# Fitting a nanobody to a helical site on CutA

A helix uses most of its backbone hydrogen bonds internally, so a binder must recognize it largely through its side chains. The site considered here, on the bacterial divalent-cation tolerance protein CutA, was mostly helical and mixed small nonpolar groups with charged and amide side chains. The chemical problem was to cover the nonpolar surface while giving the polar groups partners in exchange for the water they lost.

Target sequence: MTDAIVVLCTCPDQTRADLLCEQLLNQRLAACINQLSGVTSVYRWQGKVERATEIQLIIKSRQPLFAELQACIQANHPYEVPELLALPVSAGLPAYLDWLNEETA

Starting nanobody (VHH) sequence: EVQLVESGGGVVQPGRSLRLSCAASGFTFRDYIMHWVRQAPGKGLEWIGNIFSRGVKAYNPSLKSLVTISRDDSTNTLYLQMNSLRAEDTAIYYCARTDPDDFDPYNPLAGIDSWGKGTLVTVSS

In silico complex, binder last:
Amino acid sequence: MTDAIVVLCTCPDQTRADLLCEQLLNQRLAACINQLSGVTSVYRWQGKVERATEIQLIIKSRQPLFAELQACIQANHPYEVPELLALPVSAGLPAYLDWLNEETA
Amino acid sequence: EVQLVESGGGVVQPGRSLRLSCAASGFTFRDYIMHWVRQAPGKGLEWIGNIFSRGVKAYNPSLKSLVTISRDDSTNTLYLQMNSLRAEDTAIYYCARTDPDDFDPYNPLAGIDSWGKGTLVTVSS
Repeated sequence: MTDAIVVLCTCPDQTRADLLCEQLLNQRLAACINQLSGVTSVYRWQGKVERATEIQLIIKSRQPLFAELQACIQANHPYEVPELLALPVSAGLPAYLDWLNEETA
Repeated sequence: EVQLVESGGGVVQPGRSLRLSCAASGFTFRDYIMHWVRQAPGKGLEWIGNIFSRGVKAYNPSLKSLVTISRDDSTNTLYLQMNSLRAEDTAIYYCARTDPDDFDPYNPLAGIDSWGKGTLVTVSS
């Protein structure tokens, strides 16, 4: 079975998104990261409904790396409590999963 | 048998820098999260920081500007660089390890399964 995970993390702007991607890839904590612009986040904060435009990162990594990935994000993220959620990958194209393993070895 | 042996402690003057080393043996060093922890006289344990297997570092916010942690996986050695030392930095400094599967980011001390015996640093004029 695969230990691959998809990690969801949002950033306030392109500059922060680029920095996080560079750090994660350089440390081989992720194999691939999608950056989705034009995301509107709607959430309750301190009793009010807030809206923000953010960049959604979709990070392809492996479960054994999550603690270090989290530490990397926390060290470089402007939010005190950033969105950071790991989703297990139940199945994937075998060649893609092999590539993911190689790039995060 | 897991062994962590700290060295480099001693008496130093305030304002000076000091580098501590920790020699590790009995386990696959590169696979473990490595920590520095200190205990000042009459005080509890204070986590200084850790370094993960791929080099990502995390620090106690109150000490972040004063210290740098590094590791050399080829010599199984952990390092602590301390700058601008003050009298309050007087403490026993411990090397420690955590299995990545047991790491708690909210309480880094909770996952430590092995400790060195410590090295004493005294900052005195």

All structures and changes in binding came from prediction, not experiment. Each step made one swap in the reference, meaning the best design up to that point, and was compared with it. Residues are numbered sequentially along each chain, not by an antibody convention.

## Step 1: Asparagine in place of Phe52

With asparagine in place of Phe52, in the binder's CDR2 loop, the design scored far below the reference. The phenyl ring had rested against Ala67, Glu68 and Ala71 on a target helix, whereas the variant could not be placed reliably. A small polar amide was probably poor cover for the alanine methyl groups.

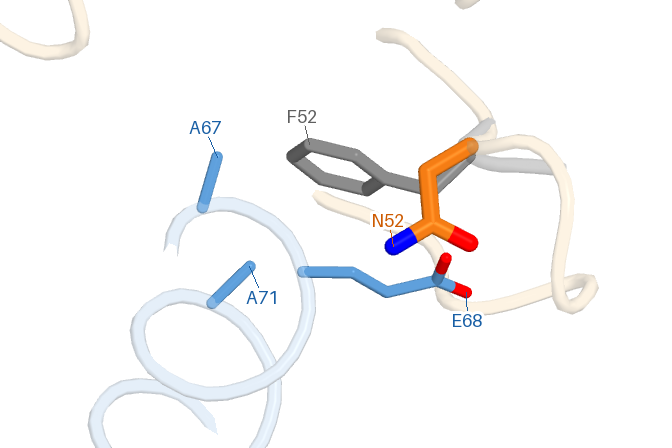
Asparagine (new, orange) in place of Phe52 (old, gray), overlaid on the earlier pose, with target Ala67, Glu68 and Ala71 in blue. In every panel, a dashed line is a polar contact in that particular model; the description keeps to bonds found in a majority of the models.

## Step 2: Aspartate in place of Gly55

Aspartate in place of Gly55, also in CDR2, gave a poorer predicted binder. The backbone at this position still hydrogen-bonded to target Glu68. The cost may have come from setting a carboxylate near that glutamate, or from straining a turn suited to glycine.

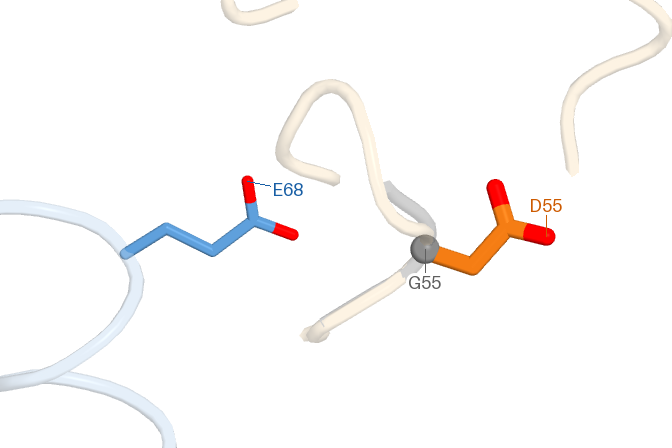
Aspartate in place of Gly55, with target Glu68.

## Step 3: Tyrosine in place of Arg54

Tyrosine in place of Arg54 in CDR2 made the design far less likely to bind, by the model. Arginine had lain along target Leu65 and Glu68 and hydrogen-bonded to the backbone of Arg28 and Thr104. No dependable binding mode emerged for the variant, suggesting that a rigid ring could not follow the same path.

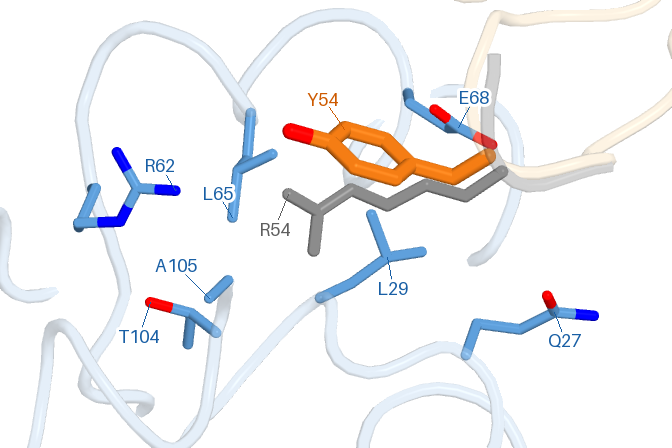
Tyrosine in place of Arg54, overlaid on the earlier pose, with target Leu65, Glu68 and Thr104.

## Step 4: Methionine in place of Phe52

The variant with methionine in place of Phe52 scored far below the reference. The ring's packing on target Ala67, Glu68 and Ala71 gave way to an uncertain complex. Since methionine is also nonpolar, hydrophobicity alone seemed insufficient here.

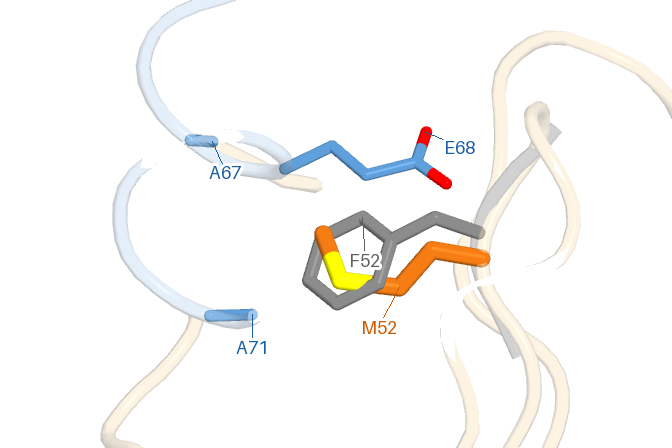
Methionine in place of Phe52, with target Ala67, Glu68 and Ala71.

## Step 5: Valine in place of Arg54

Valine in place of Arg54 produced a much poorer predicted binder. Its position on the target was unresolved. Short and without a side-chain donor, valine presumably could not replace arginine's hydrogen bonds to the backbone of target Arg28 and Thr104.

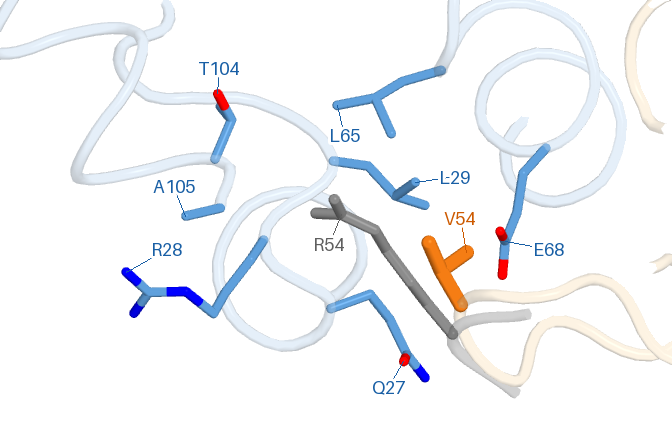
Valine in place of Arg54, overlaid on the earlier pose, with target Arg28, Leu65 and Thr104.

## Step 6: Valine in place of Pro105

With valine in place of Pro105, in CDR3, the design scored about level with the reference, and proline was retained. Proline had packed against target Gln70, which valine only grazed. Neither that packing nor proline's rigidity appeared to contribute much.

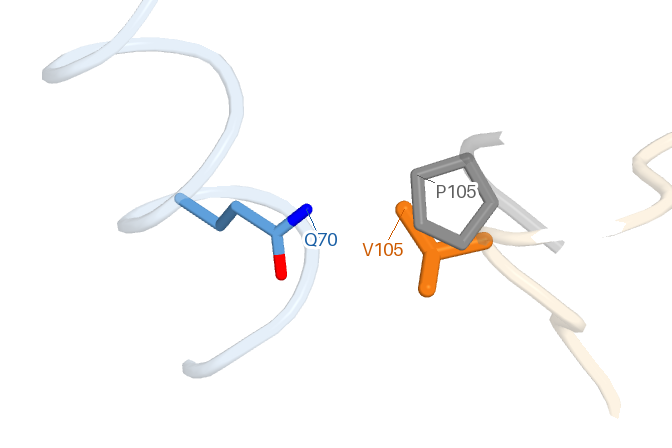
Valine in place of Pro105, with target Gln70.

## Step 7: Isoleucine in place of Arg54

Isoleucine in place of Arg54 left the design far less likely to bind, by the model. As with valine, no convincing complex formed. A longer branched hydrocarbon was apparently still no substitute for a polar tip that reached the target backbone at Arg28 and Thr104.

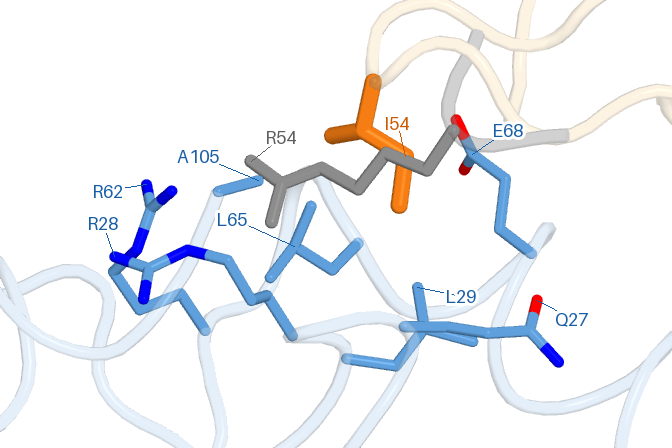
Isoleucine in place of Arg54, with target Arg28, Leu29, Leu65 and Glu68.

## Step 8: Leucine in place of Asp101

Leucine in place of Asp101 in CDR3 gave a better predicted binder, which became the reference. Aspartate had made no consistent contact, while leucine packed against target Gln63. CDR2 gained too: the backbone of Ser53 hydrogen-bonded to target Glu68, and Arg54 met target Leu29. Trading a charge that is costly to desolvate for a packing group may have let the whole binder settle more closely.

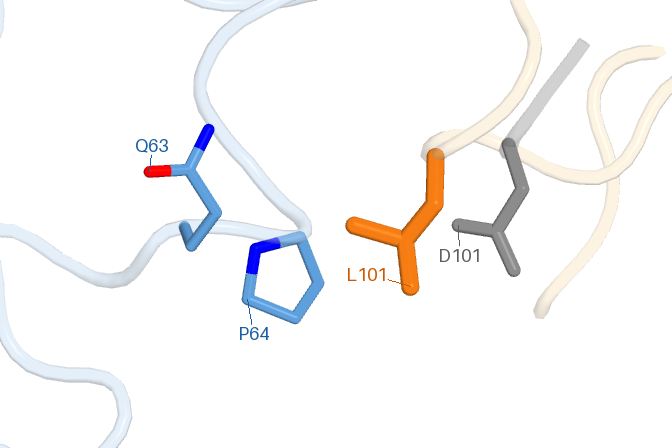
Leucine in place of Asp101, with target Gln63 and Pro64.

## Step 9: Histidine in place of Phe52

Histidine in place of Phe52 scored below the new reference. The imidazole kept the contacts with target Ala67, Glu68 and Ala71, as might be expected of another flat ring. Being smaller and more polar, it probably matched the alanines less well.

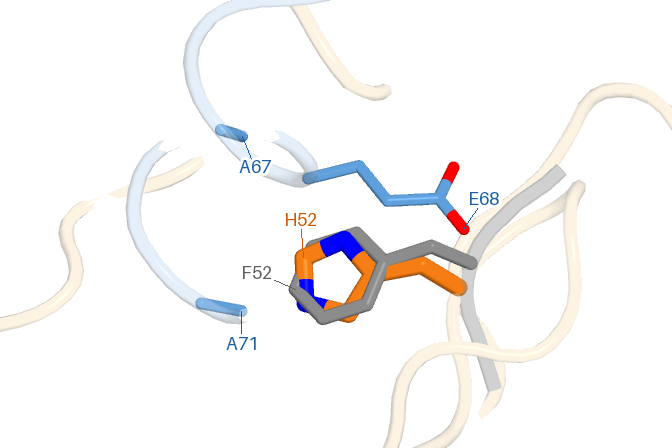
Histidine in place of Phe52, with target Ala67, Glu68 and Ala71.

## Step 10: Phenylalanine in place of Leu101

With phenylalanine in place of Leu101, the design was less likely to bind, by the model. The ring kept leucine's contact with target Gln63 and also reached Pro64. The contacts thus did not explain the loss, a reminder that touching more surface need not mean fitting it better.

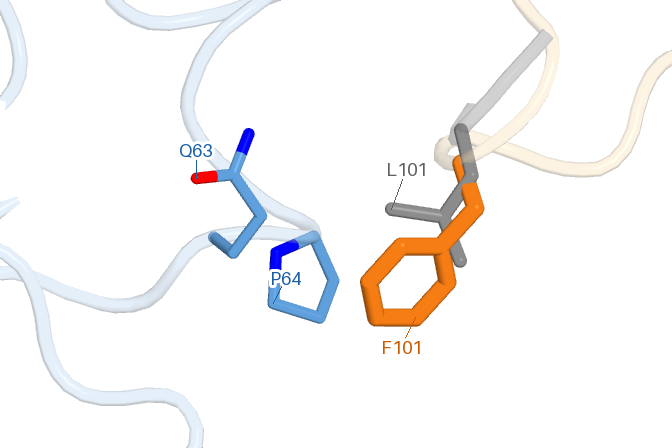
Phenylalanine in place of Leu101, with target Gln63 and Pro64.

## Step 11: Histidine in place of Pro105

Histidine in place of Pro105 scored above the reference and was carried forward alongside Leu101. Proline by then only brushed target Gln70. Histidine packed against target Ala67, Gln70 and Ala71, and hydrogen-bonded to Gln70 and the backbone of Ala67. A ring with polar nitrogens seemed to exploit this mixed surface in a way valine could not.

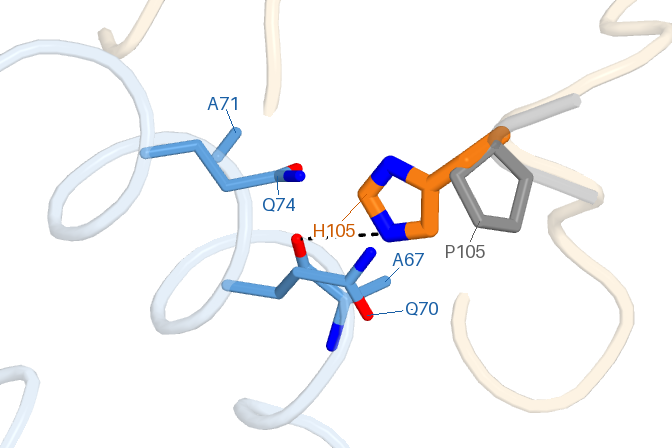
Histidine in place of Pro105, with target Ala67, Gln70, Ala71 and Gln74.

## Step 12: Lysine in place of Arg54

Lysine in place of Arg54 made the design more likely to bind, by the model, and the swap was kept. Packing on target Leu29, Leu65 and Glu68 persisted, as did the hydrogen bonds to Glu68 and the Thr104 backbone. Lysine exchanged the bond to the target's Arg28 backbone for packing on that residue, and gained a bond to the backbone of Ala105. Its compact ammonium group may have fitted the end of the target chain better than the broad guanidinium.

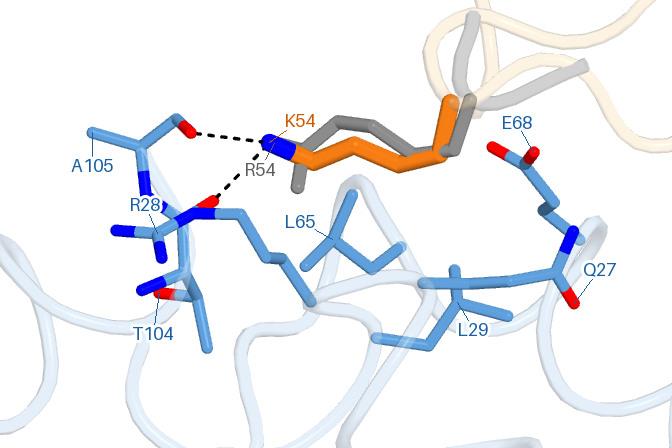
Lysine in place of Arg54, with target Arg28, Leu29, Thr104 and Ala105.

## Step 13: Glutamine in place of Lys54

Glutamine in place of Lys54 gave a comparable predicted binder, so lysine stayed. Glutamine likewise lay against target Leu29, Leu65 and Glu68, but bonded to the backbone of Arg28 and Thor104 where lysine had used Thor104 and Ala105. Positive charge therefore seemed dispensable, provided a flexible chain delivered a hydrogen-bond donor.

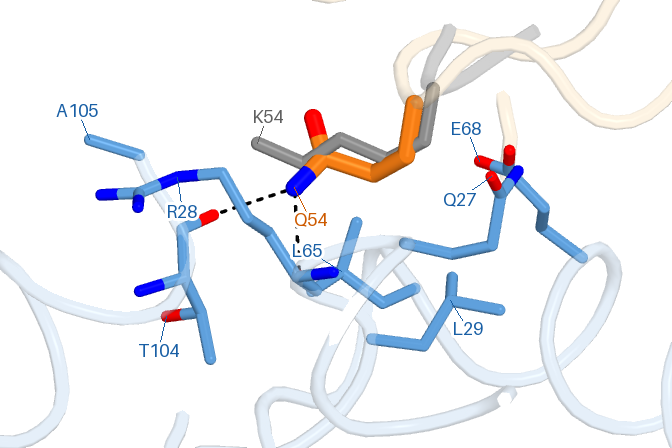
Glutamine in place of Lys54, with target Arg28, Leu29, Leu65 and Thor104.

## Step 14: Tyrosine in place of Ser53

With tyrosine in place of Ser53 in CDR2, the design scored far below the reference. Serine had hydrogen-bonded to target Glu68 through both backbone and hydroxyl. Tyrosine lost those bonds, instead touching target Leu65 and bonding to the backbone of Pro64. The bulky ring probably drew this position away from the glutamate, at a cost its new contacts could not repay.

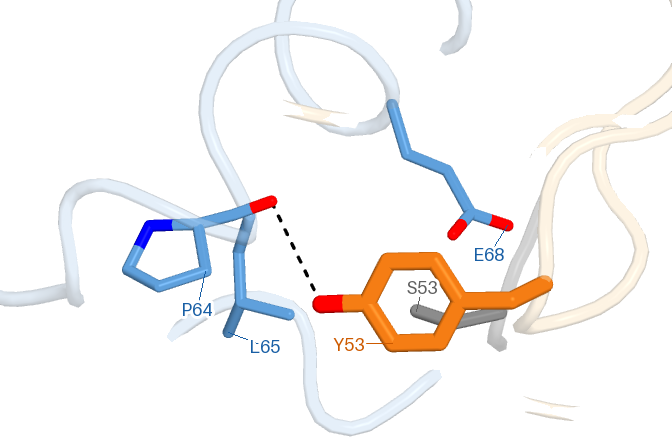
Tyrosine in place of Ser53, with target Pro64, Leu65 and Glu68.

## Step 15: Isoleucine in place of Phe103

Isoleucine in place of Phe103 in CDR3 yielded a much poorer predicted binder. Either side chain packed against target Ala67, but the binder's His105 now lost its bond to the Ala67 backbone and its contact with Ala71. The phenyl ring may therefore have helped to position its neighbor in the loop.

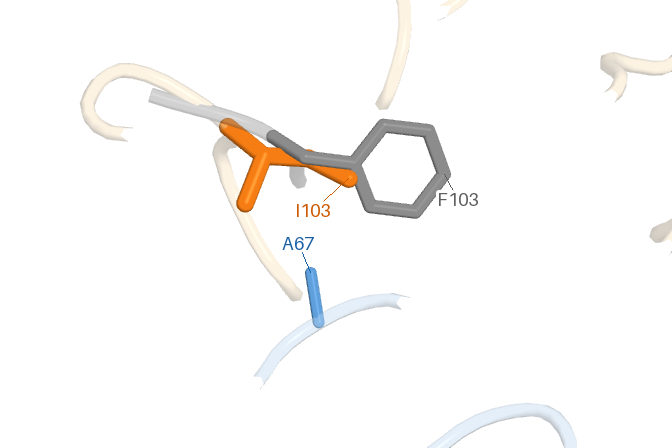
Isoleucine in place of Phe103, with target Ala67.

## Step 16: Alanine in place of Gly55

Alanine in place of Gly55 made binding far less likely, by the model. Glycine's backbone had bonded to target Glu68, and the variant had no trustworthy placement. Together with the aspartate result, this suggested a need for glycine's small size or backbone freedom, though it left unexplained why alanine cost more.

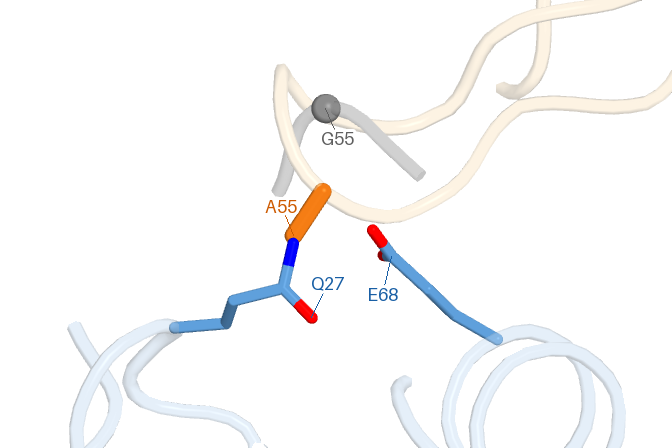
Alanine in place of Gly55, overlaid on the earlier pose, with target Gln27 and Glu68.

## Step 17: Glutamine in place of Phe52

Glutamine in place of Phe52 scored far below the reference. Without the ring over target Ala67, Glu68 and Ala71, the complex was again ill defined. An amide with more reach than asparagine apparently did nothing to replace the aromatic face.

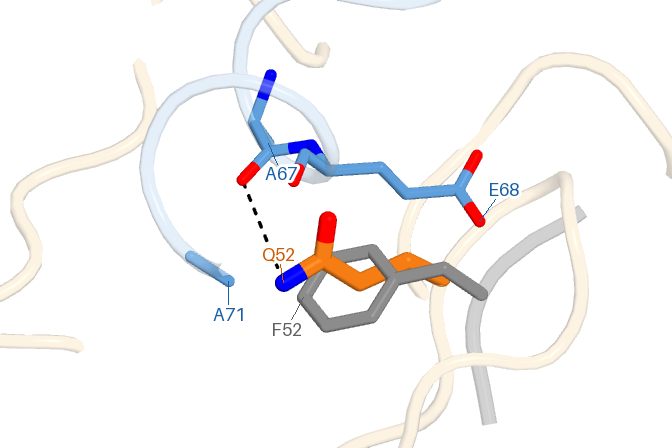
Glutamine in place of Phe52, with target Ala67, Glu68 and Ala71.

## Step 18: Methionine in place of Ser53

The design with methionine in place of Ser53 was a better predicted binder and became the reference. It gave up the hydroxyl's bond to target Glu68, but kept the backbone bond and added packing on Leu65. Unlike tyrosine, the flexible thioether chain seemed able to reach that leucine without disturbing the loop.

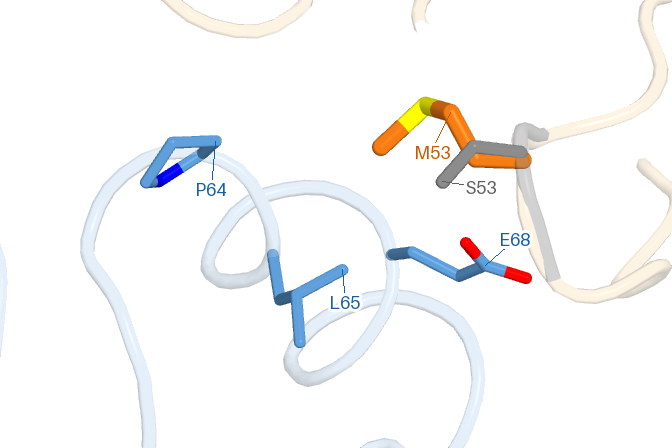
Methionine in place of Ser53, with target Pro64, Leu65 and Glu68.

## Step 19: Proline in place of Phe52

Proline in place of Phe52 left the design far less likely to bind, by the model. No credible arrangement replaced the packing on target Ala67, Glu68 and Ala71. Besides removing the aromatic surface, proline may have distorted the CDR2 backbone.

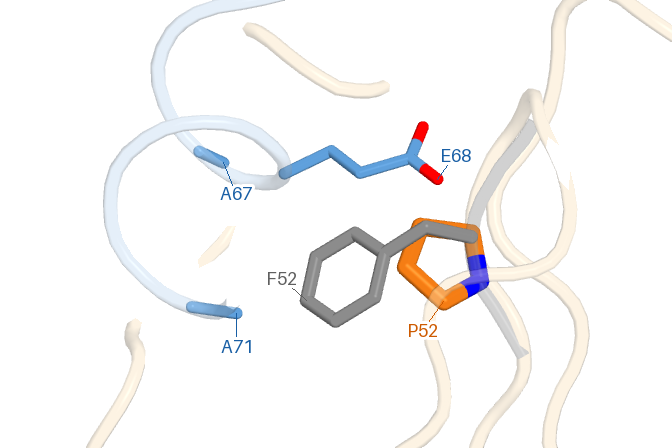
Proline in place of Phe52, overlaid on the earlier pose, with target Ala67, Glu68 and Ala71.

## The resulting design

The best design of the series came from step 18 and carried Met53, Lys54, Leu101 and His105. It scored far above the starting nanobody, and its interface was predicted with confidence.

Final sequence: EVQLVESGGGVVQPGRSLRLSCAASGFTFRDYIMHWVRQAPGKGLEWIGNIFMKGVKAYNPSLKSLVTISRDDSTNTLYLQMNSLRAEDTAIYYCARTDPLDFDHYNPLAGIDSWGKGTLVTVSS

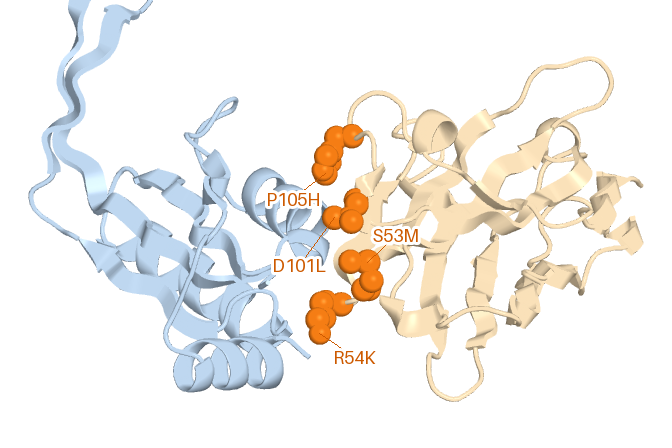
The whole final complex, with CutA in pale blue, the nanobody in pale orange and the side chains that differ from the start as orange spheres.

## What the site asked of a binder

The predictions favored a CDR2 whose backbone, from position 53 through 56, hydrogen-bonded to target Glu68. Around this core they preferred a nonpolar aromatic ring at 52 over target Ala67 and Ala71, a flexible hydrophobic chain at 53 against Leu65, and glycine at 55. Position 54 called for a flexible chain ending in a donor for the backbone near the target's C-terminus. Lysine and glutamine served about equally, even though lysine's charge remained close to target Arg62.

In CDR3 they favored leucine at 101 against target Gln63, phenylalanine at 103 against Ala67, and histidine at 105 to combine packing with hydrogen bonds to Ala67 and Gln70. The binder's Val56 and Pro100 also touched the target but were never varied.

The swaps to avoid, by the model, were nonaromatic residues at 52, tyrosine at 53, tyrosine or branched hydrocarbons at 54, added side chains at 55, and isoleucine at 103. Histidine at 52 and phenylalanine at 101 carried more moderate penalties. Every predicted gain added contacts while leaving the CDR2 backbone's hold on target Glu68 intact.